# Minibinder mutations against ribosomal protein uS9c

The target was uS9c, a protein of the small subunit of the chloroplast ribosome, from the green algal group Bryopsidineae.

Target sequence: MLSKIGRRKTAIANVLIYEGNGEIVINDLDLETYMQYNPFCIHLINKPFSILGLEGKYRTIIKVSGGGLVGQAEASLLAVARVLEKLNPSYRLILKNKGYLTQNAREKERRKYGLKKARKAPQFSKR

Starting binder, 64 residues: GEELSLEEYEKAVRKAFVRRFMRLVERFEENKGSLSPEKVEENEREIEEFREEYKEEYREVLQE

A model of the two together, with the target as the first chain:
């Protein structure tokens, strides 16, 4: 059982994942009911599982607060991706390549992401 | 069977997303009577955004 937190604007998601039958629960409601049957939000939360071929293998419990439903779904996506990365480090490469981990770093302010200048210098500065 | 090109793999993933999304839209339509008009409009805008982003794959899946 692993948990991680994801943030998207004012939305915060805490995600717990453990072995199960693929059920996803958000704030004590099933995924479809909580997201008010919004297909886009539901799709976002399913994306990490679908791309890794993990549908039906886990039970996911999500606690969200803040923001709107899309923000909460995006925060949940990030948190799910982070839990999956921790479960199996080999998932990290796939999740990074699809941008599920970098969405946090490249939010709506993608140009503003360079505010910190992301250390483009070709040195070991992982400051 | 054999290694898919990156392009073929990405297309397959995007089509899988479309198939799931179509089922989710059906669920939305079945339940939209229980939602406020405001939420129905929000959901419909999000649906159109998805359809535009996956326009080619959406059309292809519908023709299958």
């Amino acid at each position: 059982m692993l948990s991680k937190i994801g943030r998207r604007k004012t939305a915060i998601a805490n995600v717990l994942i453990y072995e199960g039958n693929g059920e996803i629960v958000i704030n004590d409601l099933d995924l479809e009911t909580y997201m008010q049957y919004n297909p886009f939000c539901i799709h976002l939360i399913n994306k990490p599982f679908s791309i890794l071929g993990l549908e039906g293998k886990y039970r996911t419990i999500i606690k969200v607060s803040g923001g709107g439903l899309v923000g909460q779904a995006e925060a949940s996506l990030l948190a799910v991706a982070r839990v999956l990365e921790k479960l199996n480090p080999s998932y990290r490469l796939i999740l990074k390549n699809k941008g599920y981990l970098t969405q946090n770093a490249r939010e709506k302010e993608r140009r503003k992401y360079g505010l910190k200048k992301a250390r483009k210098a070709p040195q070991f500065s992982k400051r | 069977g054999e290694e898919l090109s990156l392009e073929e793999y990405e297309k397959a993933v995007r089509k899988a997303f479309v198939r799931r999304f179509m089922r989710l839209v059906e669920r939305f339509e079945e339940n939209k009577g229980s939602l406020s008009p405001e939420k129905v409009e929000e959901n419909e805008r999000e649906i159109e955004e998805f359809r535009e982003e996956y326009k080619e794959e959406y059309r292809e899946v519908l023709q299958e």

The site was largely helical, with the target's Pro39, Phe40, Ile42 and His43 at its center. The target's loop residues Gln36, Tyr37 and Asn38 lay to one side, and its Lys47, Ser50, Ile51 and Glu55 to the other. The binder met this surface with two helices and their connecting loop.

All structures and outcomes here came from computation, not experiment. Each step made one mutation in the template, meaning the best binder so far, and was judged against it.

## Step 1: Glu53 to Asp

Glu53, in the binder's second helix, had no steady contact with the target. As for shortening it to Asp, the binder ended up with far worse predicted binding.

The variant could not be placed confidently on the target, and the contacts did not explain why. Asp favors helices less than Glu does, so the binder's own fold may have suffered.

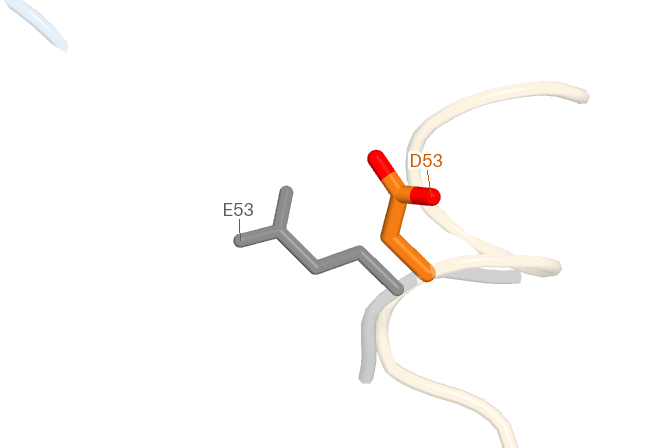
Glu53 to Asp on the template's pose, with no target residue near enough to draw; close-ups show old side chains in gray, new ones in orange and target residues in blue. Dashes in these pictures mark polar contacts in a single prediction; the description keeps to bonds found in a majority of the models.

## Step 2: Asn31 to Ser

Asn31, late in the first helix, rested against the target's Tyr37. In the calculations, Ser appeared to compromise binding severely.

No reliable bound arrangement emerged. The shorter side chain may have failed to reach the tyrosine ring.

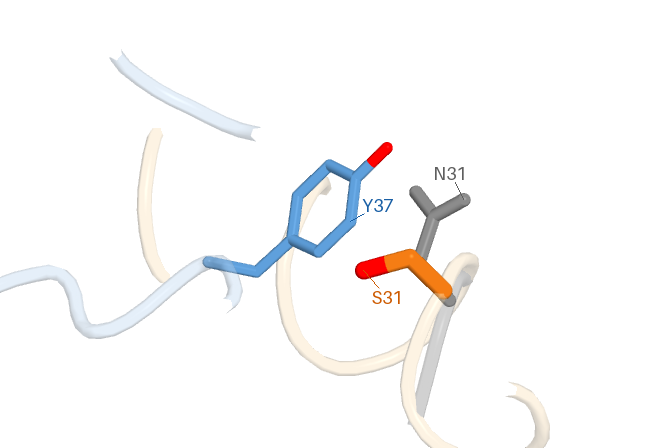
Asn31 to Ser on the template's pose, beside the target's Tyr37.

## Step 3: Arg27 to Leu

Arg27, in the first helix, lay against the target's Glu32 and formed a salt bridge with it. Predicted binding strength for the Leu variant seemed level with the template's, and Arg was kept.

Leu still touched Glu32 and also reached the target's Tyr37. The added nonpolar contact may have offset the lost charge pair.

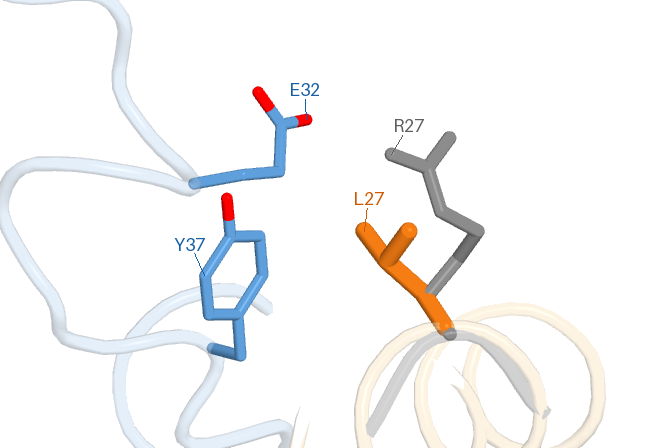
Arg27 to Leu near the target's Glu32 and Tyr37, with the old binder overlaid on the new pose.

## Step 4: Arg20 to Asn

Arg20, also in the first helix, leaned on the target's Asn46 and made a salt bridge to its Glu55. Introducing Asn lowered the predicted affinity.

The new residue only grazed Asn46, and the salt bridge was gone. A short, neutral amide probably could not replace arginine's reach and charge.

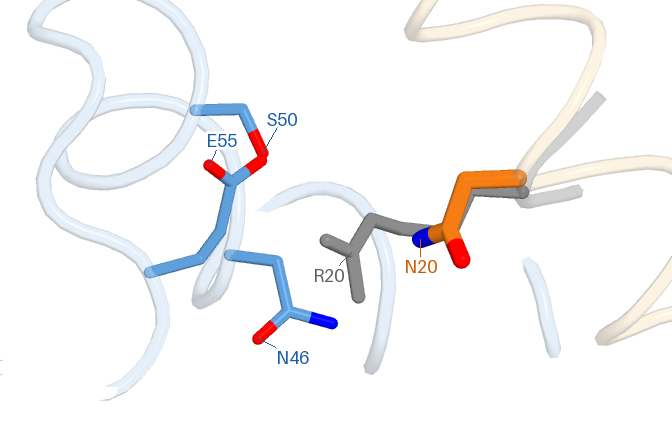
Arg20 to Asn, with the target's Asn46, Ser50 and Glu55.

## Step 5: Arg20 to Phe

The same arginine, with its links to the target's Asn46 and Glu55, was next replaced by Phe. This variant lost much of its predicted affinity.

Its position on the target was uncertain. A rigid ring with no hydrogen-bonding groups was probably a poor match for these polar neighbors.

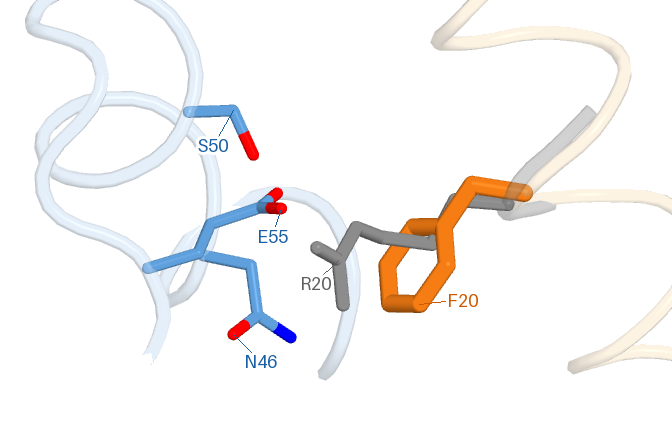
Arg20 to Phe on the template's pose, near the target's Asn46, Ser50 and Glu55.

## Step 6: Arg20 to Pro

Pro then took the place of Arg20, the partner of the target's Asn46 and Glu55. With it, the binder ended up binding far worse in the model.

No convincing complex formed. Besides removing the charge, proline lacks the backbone NH that a helix needs, and it may have bent the first helix.

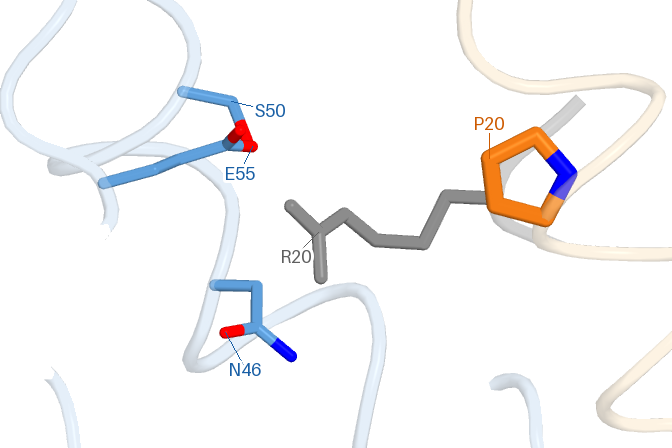
Arg20 to Pro on the template's pose, with the target's Asn46, Ser50 and Glu55.

## Step 7: Val25 to Leu

Val25, in the first helix, sat against the target's Pro39. According to the predictions, Leu appeared to weaken binding.

The variant had no dependable placement. Both residues are hydrophobic, so size or shape was the likelier problem, with Leu perhaps crowding the proline.

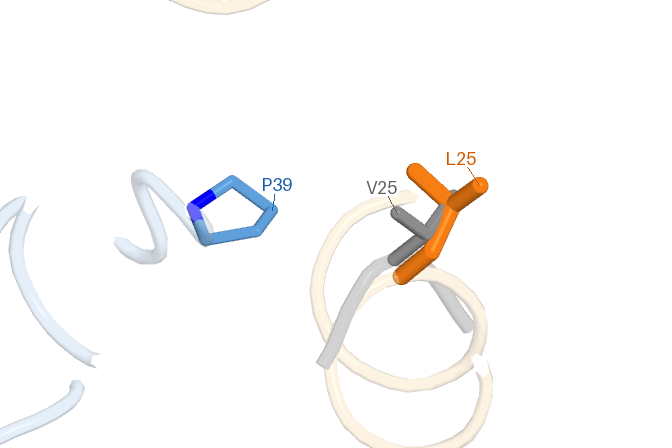
Val25 to Leu on the template's pose, next to the target's Pro39.

## Step 8: Phe21 to Leu

Phe21, in the first helix, covered the target's Pro39, Phe40 and His43. Computed binding strength for the Leu variant seemed about equal to the template's, so Phe stayed.

Leu kept the same partners, although the binder shifted. Its Phe17 lost touch with the target's Lys47, and its Phe50 with the target's His43. Nonpolar bulk apparently mattered more at position 21 than aromaticity.

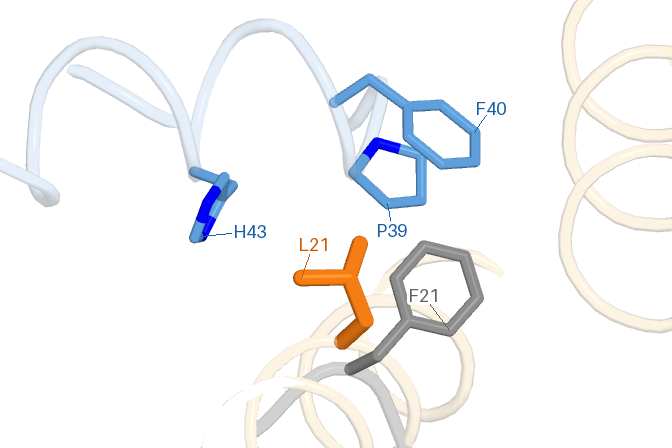
Phe21 to Leu by the target's Pro39, Phe40 and His43, with the old binder overlaid on the new pose.

## Step 9: Phe50 to Ala

Phe50, in the second helix, pressed against the target's Phe40 and His43. Trimming it to Ala sharply lowered the predicted affinity.

The model found no trustworthy fit. A methyl group probably left a gap where the ring had met the target's aromatic side chains.

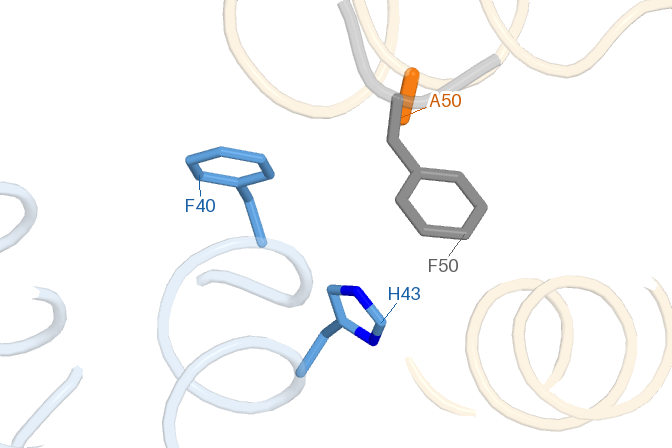
Phe50 to Ala on the template's pose, with the target's Phe40 and His43.

## Step 10: Leu35 to Phe

Leu35, in the binder's loop, touched the target's Gln36. The Phe variant suffered a large loss of predicted affinity.

How it would sit on the target was unclear. The larger ring may have crowded Gln36 or disturbed the turn between the binder's helices.

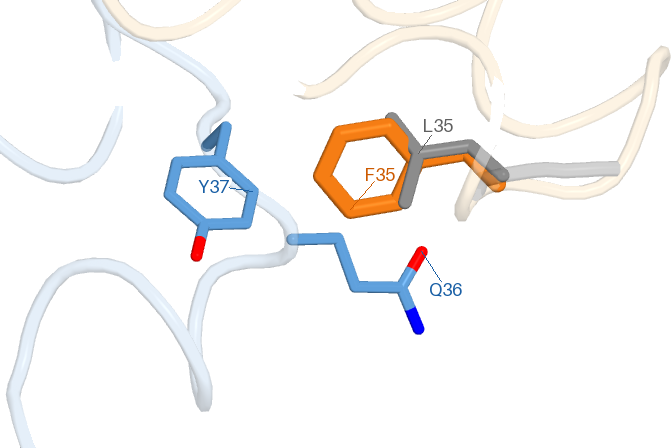
Leu35 to Phe on the template's pose, near the target's Gln36 and Tyr37.

## Step 11: Phe17 to Tyr

Phe17, in the first helix, lay across the target's His43 and Lys47. As for Tyr, the binder ended up with much weaker modelled binding.

No clear docking arrangement was found. Tyr adds only a hydroxyl, which suggested that there was little room beyond the ring.

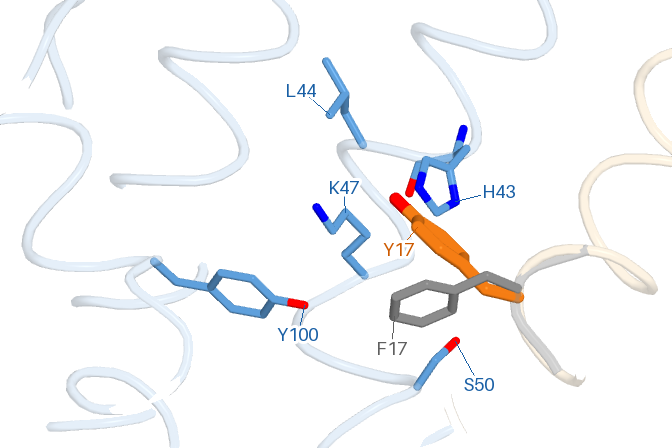
Phe17 to Tyr on the template's pose, among target residues including His43, Lys47 and Ser50.

## Step 12: Arg20 to Glu

This mutation reversed the charge of Arg20, which contacted the target's Asn46 and paired with its Glu55. In the calculations, Glu appeared to compromise binding badly.

The complex was poorly defined. Placing an acid near Glu55 plausibly turned attraction into repulsion.

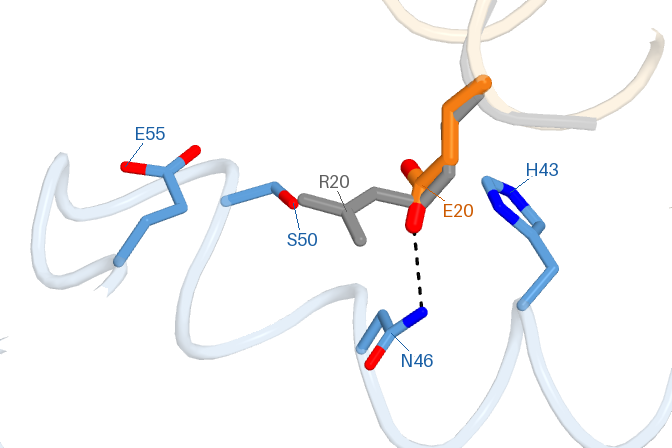
Arg20 to Glu, with the target's His43, Asn46, Ser50 and Glu55.

## Step 13: Phe21 to Tyr

Phe21, which rested on the target's Pro39, Phe40 and His43, was now given a hydroxyl. Predicted binding strength for the Tyr variant seemed far lower than the template's.

It settled into no credible pose. Since Leu had been tolerated here, the likely fault was extra length or a polar group buried without a partner.

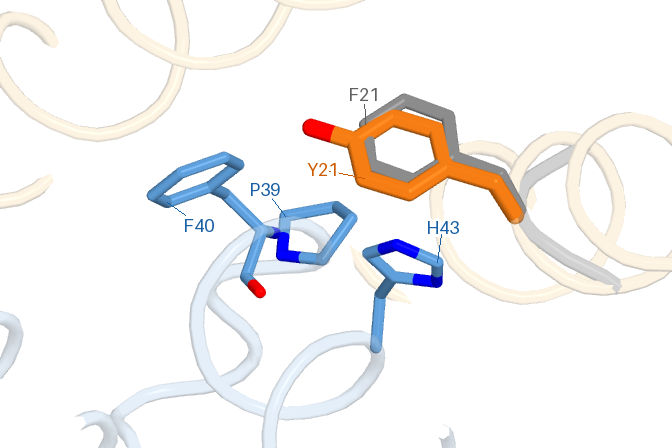
Phe21 to Tyr on the template's pose, against the target's Pro39, Phe40 and His43.

## Step 14: Ser34 to Lys

Ser34, at the end of the first helix, made no lasting contact with the target. Lys raised the predicted affinity, and this variant became the template.

The binder shifted, and Lys34 just brushed the target's Tyr37. So faint a contact hardly explained the gain, which may have come from the repositioning.

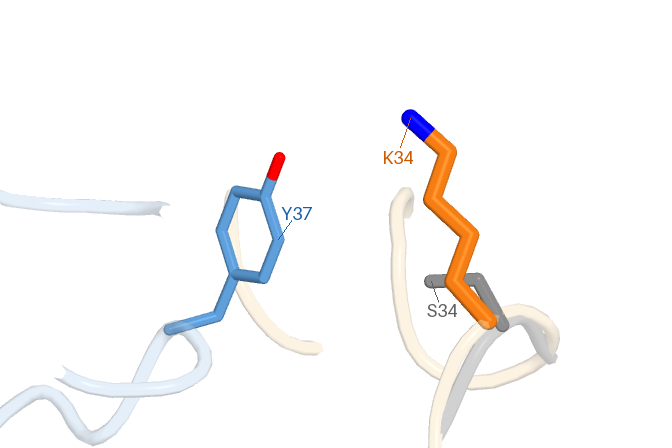
Ser34 to Lys beside the target's Tyr37, with the old binder overlaid on the new pose.

## Step 15: Arg20 to Phe

In the Lys34 template, Arg20 still formed its salt bridge with the target's Glu55. The Phe variant lost a great deal of predicted affinity.

As in step 5, its placement was unreliable. The shift had apparently left this polar spot no more suitable for a hydrophobic ring.

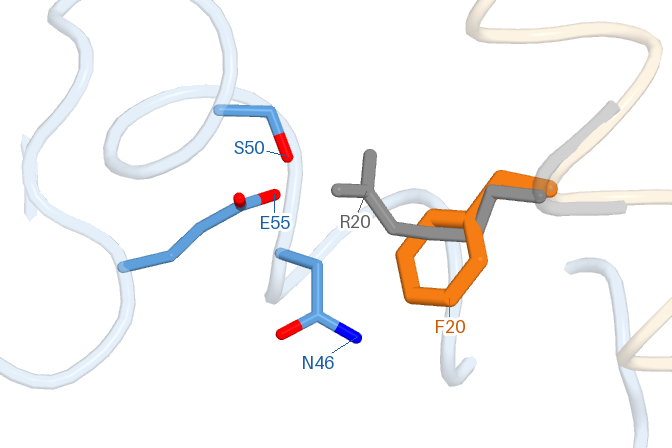
Arg20 to Phe on the template's pose, with the target's Asn46, Ser50 and Glu55.

## Step 16: Glu53 to Asp

Glu53 still had no steady partner on the target. With Asp in its place, the binder ended up far worse in predicted binding.

Again no dependable complex emerged, and the contacts offered no explanation. The repeat was consistent with an effect on the binder's own helix.

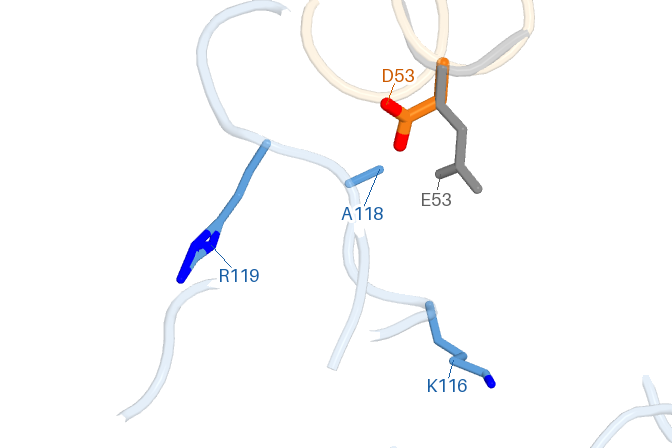
Glu53 to Asp on the template's pose, with the target's Lys116, Ala118 and Arg119.

## Step 17: Lys39 to Trp

Lys39, early in the second helix, lay against the target's Gln36. According to the model, Trp appeared to impair binding.

Trp kept that contact and reached the target's Leu69. The binder moved, and its Asn31 gained a hydrogen bond to the target's Tyr37. These additions brought no net benefit, perhaps because the bulky ring forced a poorer overall fit.

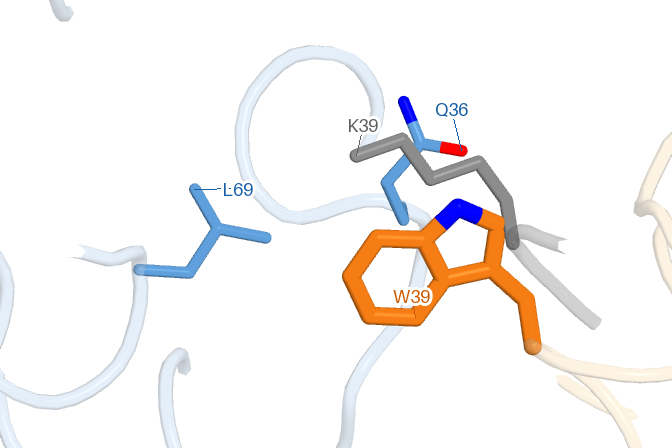
Lys39 to Trp, with the target's Gln36 and Leu69.

## Step 18: Lys39 to Gln

Lys39, the neighbor of the target's Gln36, was next changed to Gln. Predicted binding strength seemed higher than the template's, and the mutation was carried forward alongside Lys34.

Gln touched the same target residue, so the contacts did not account for the gain. A neutral, flexible amide may have suited this polar edge without the bulk of Trp.

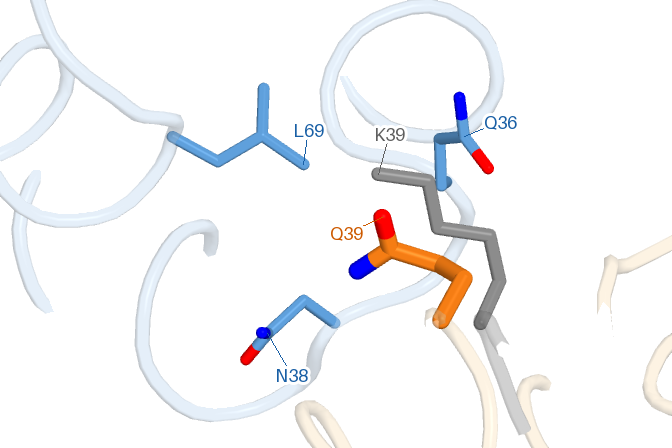
Lys39 to Gln, with the target's Gln36, Asn38 and Leu69.

## Step 19: Phe17 to Ala

Phe17 had been lying against the target's His43 and Lys47. Cutting it back to Ala raised the predicted affinity, and the mutation was kept.

Ala barely reached His43, and the binder's Phe21 and Leu24 lost contact with that histidine. However, the binder's Tyr54 gained a hydrogen bond to it, Tyr9 gained one to the backbone of the target's Ile51, and Val13 met the target's Ser50. Together with the Tyr result in step 11, this suggested that bulk at position 17 hindered a closer fit nearby.

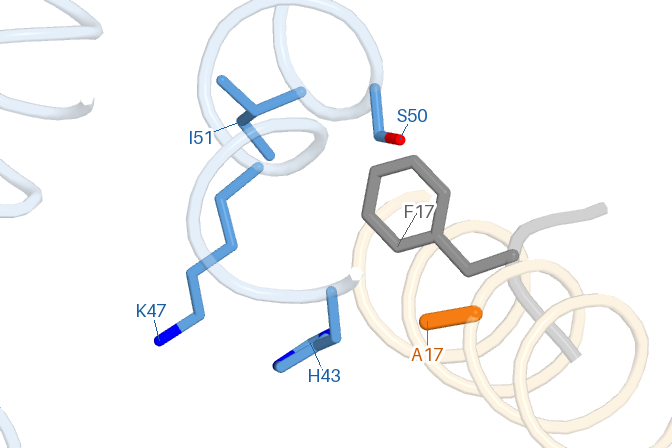
Phe17 to Ala, with the target's His43, Lys47, Ser50 and Ile51.

## The final design

The best design combined Phe17 to Ala, Ser34 to Lys and Lys39 to Gln. It was predicted to bind far better than the starting binder, with a confidently modelled interface.

Final sequence: GEELSLEEYEKAVRKAAVRRFMRLVERFEENKGKLSPEQVEENEREIEEFREEYKEEYREVLQE

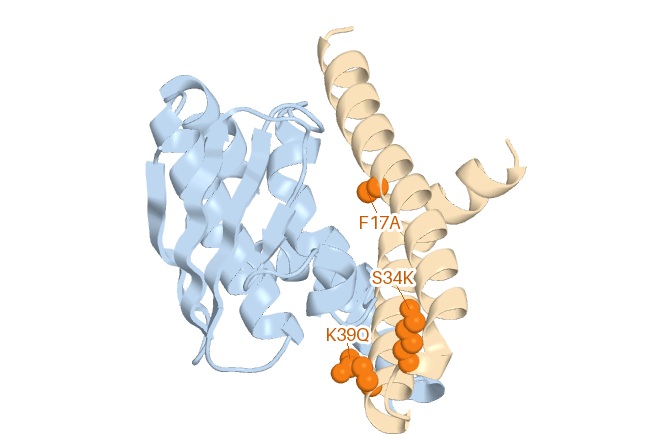
The final complex, with the target in pale blue, the binder in pale orange and the mutated side chains as orange spheres.

## What this target wanted from a binder

The predictions favored a closely fitted hydrophobic center. The binder's Phe21, Leu24, Val25, Phe28 and Ile47 surrounded the target's Pro39, while Phe50 covered the target's Phe40 and His43. Position 21 accepted Phe or Leu, position 25 preferred Val to Leu, and position 50 preferred its ring to Ala.

Around that center, the predictions favored Ala at binder position 17, Lys at 34, Gln at 39, and Asn31 and Leu35 against the target's loop. Arg20 outperformed every replacement, although it finally hydrogen-bonded to the target's Ser50 instead of pairing with Glu55. Arg27's salt bridge seemed replaceable. The binder's Tyr9, Asn43 and Tyr54 supplied further hydrogen bonds but were never varied.

The predictions argued against Tyr at binder positions 17 and 21, large rings at 35 and 39, Ser at 31, and losing the long, positive side chain at 20. They also disfavored Asp at 53, even though that position had no steady contact with the target.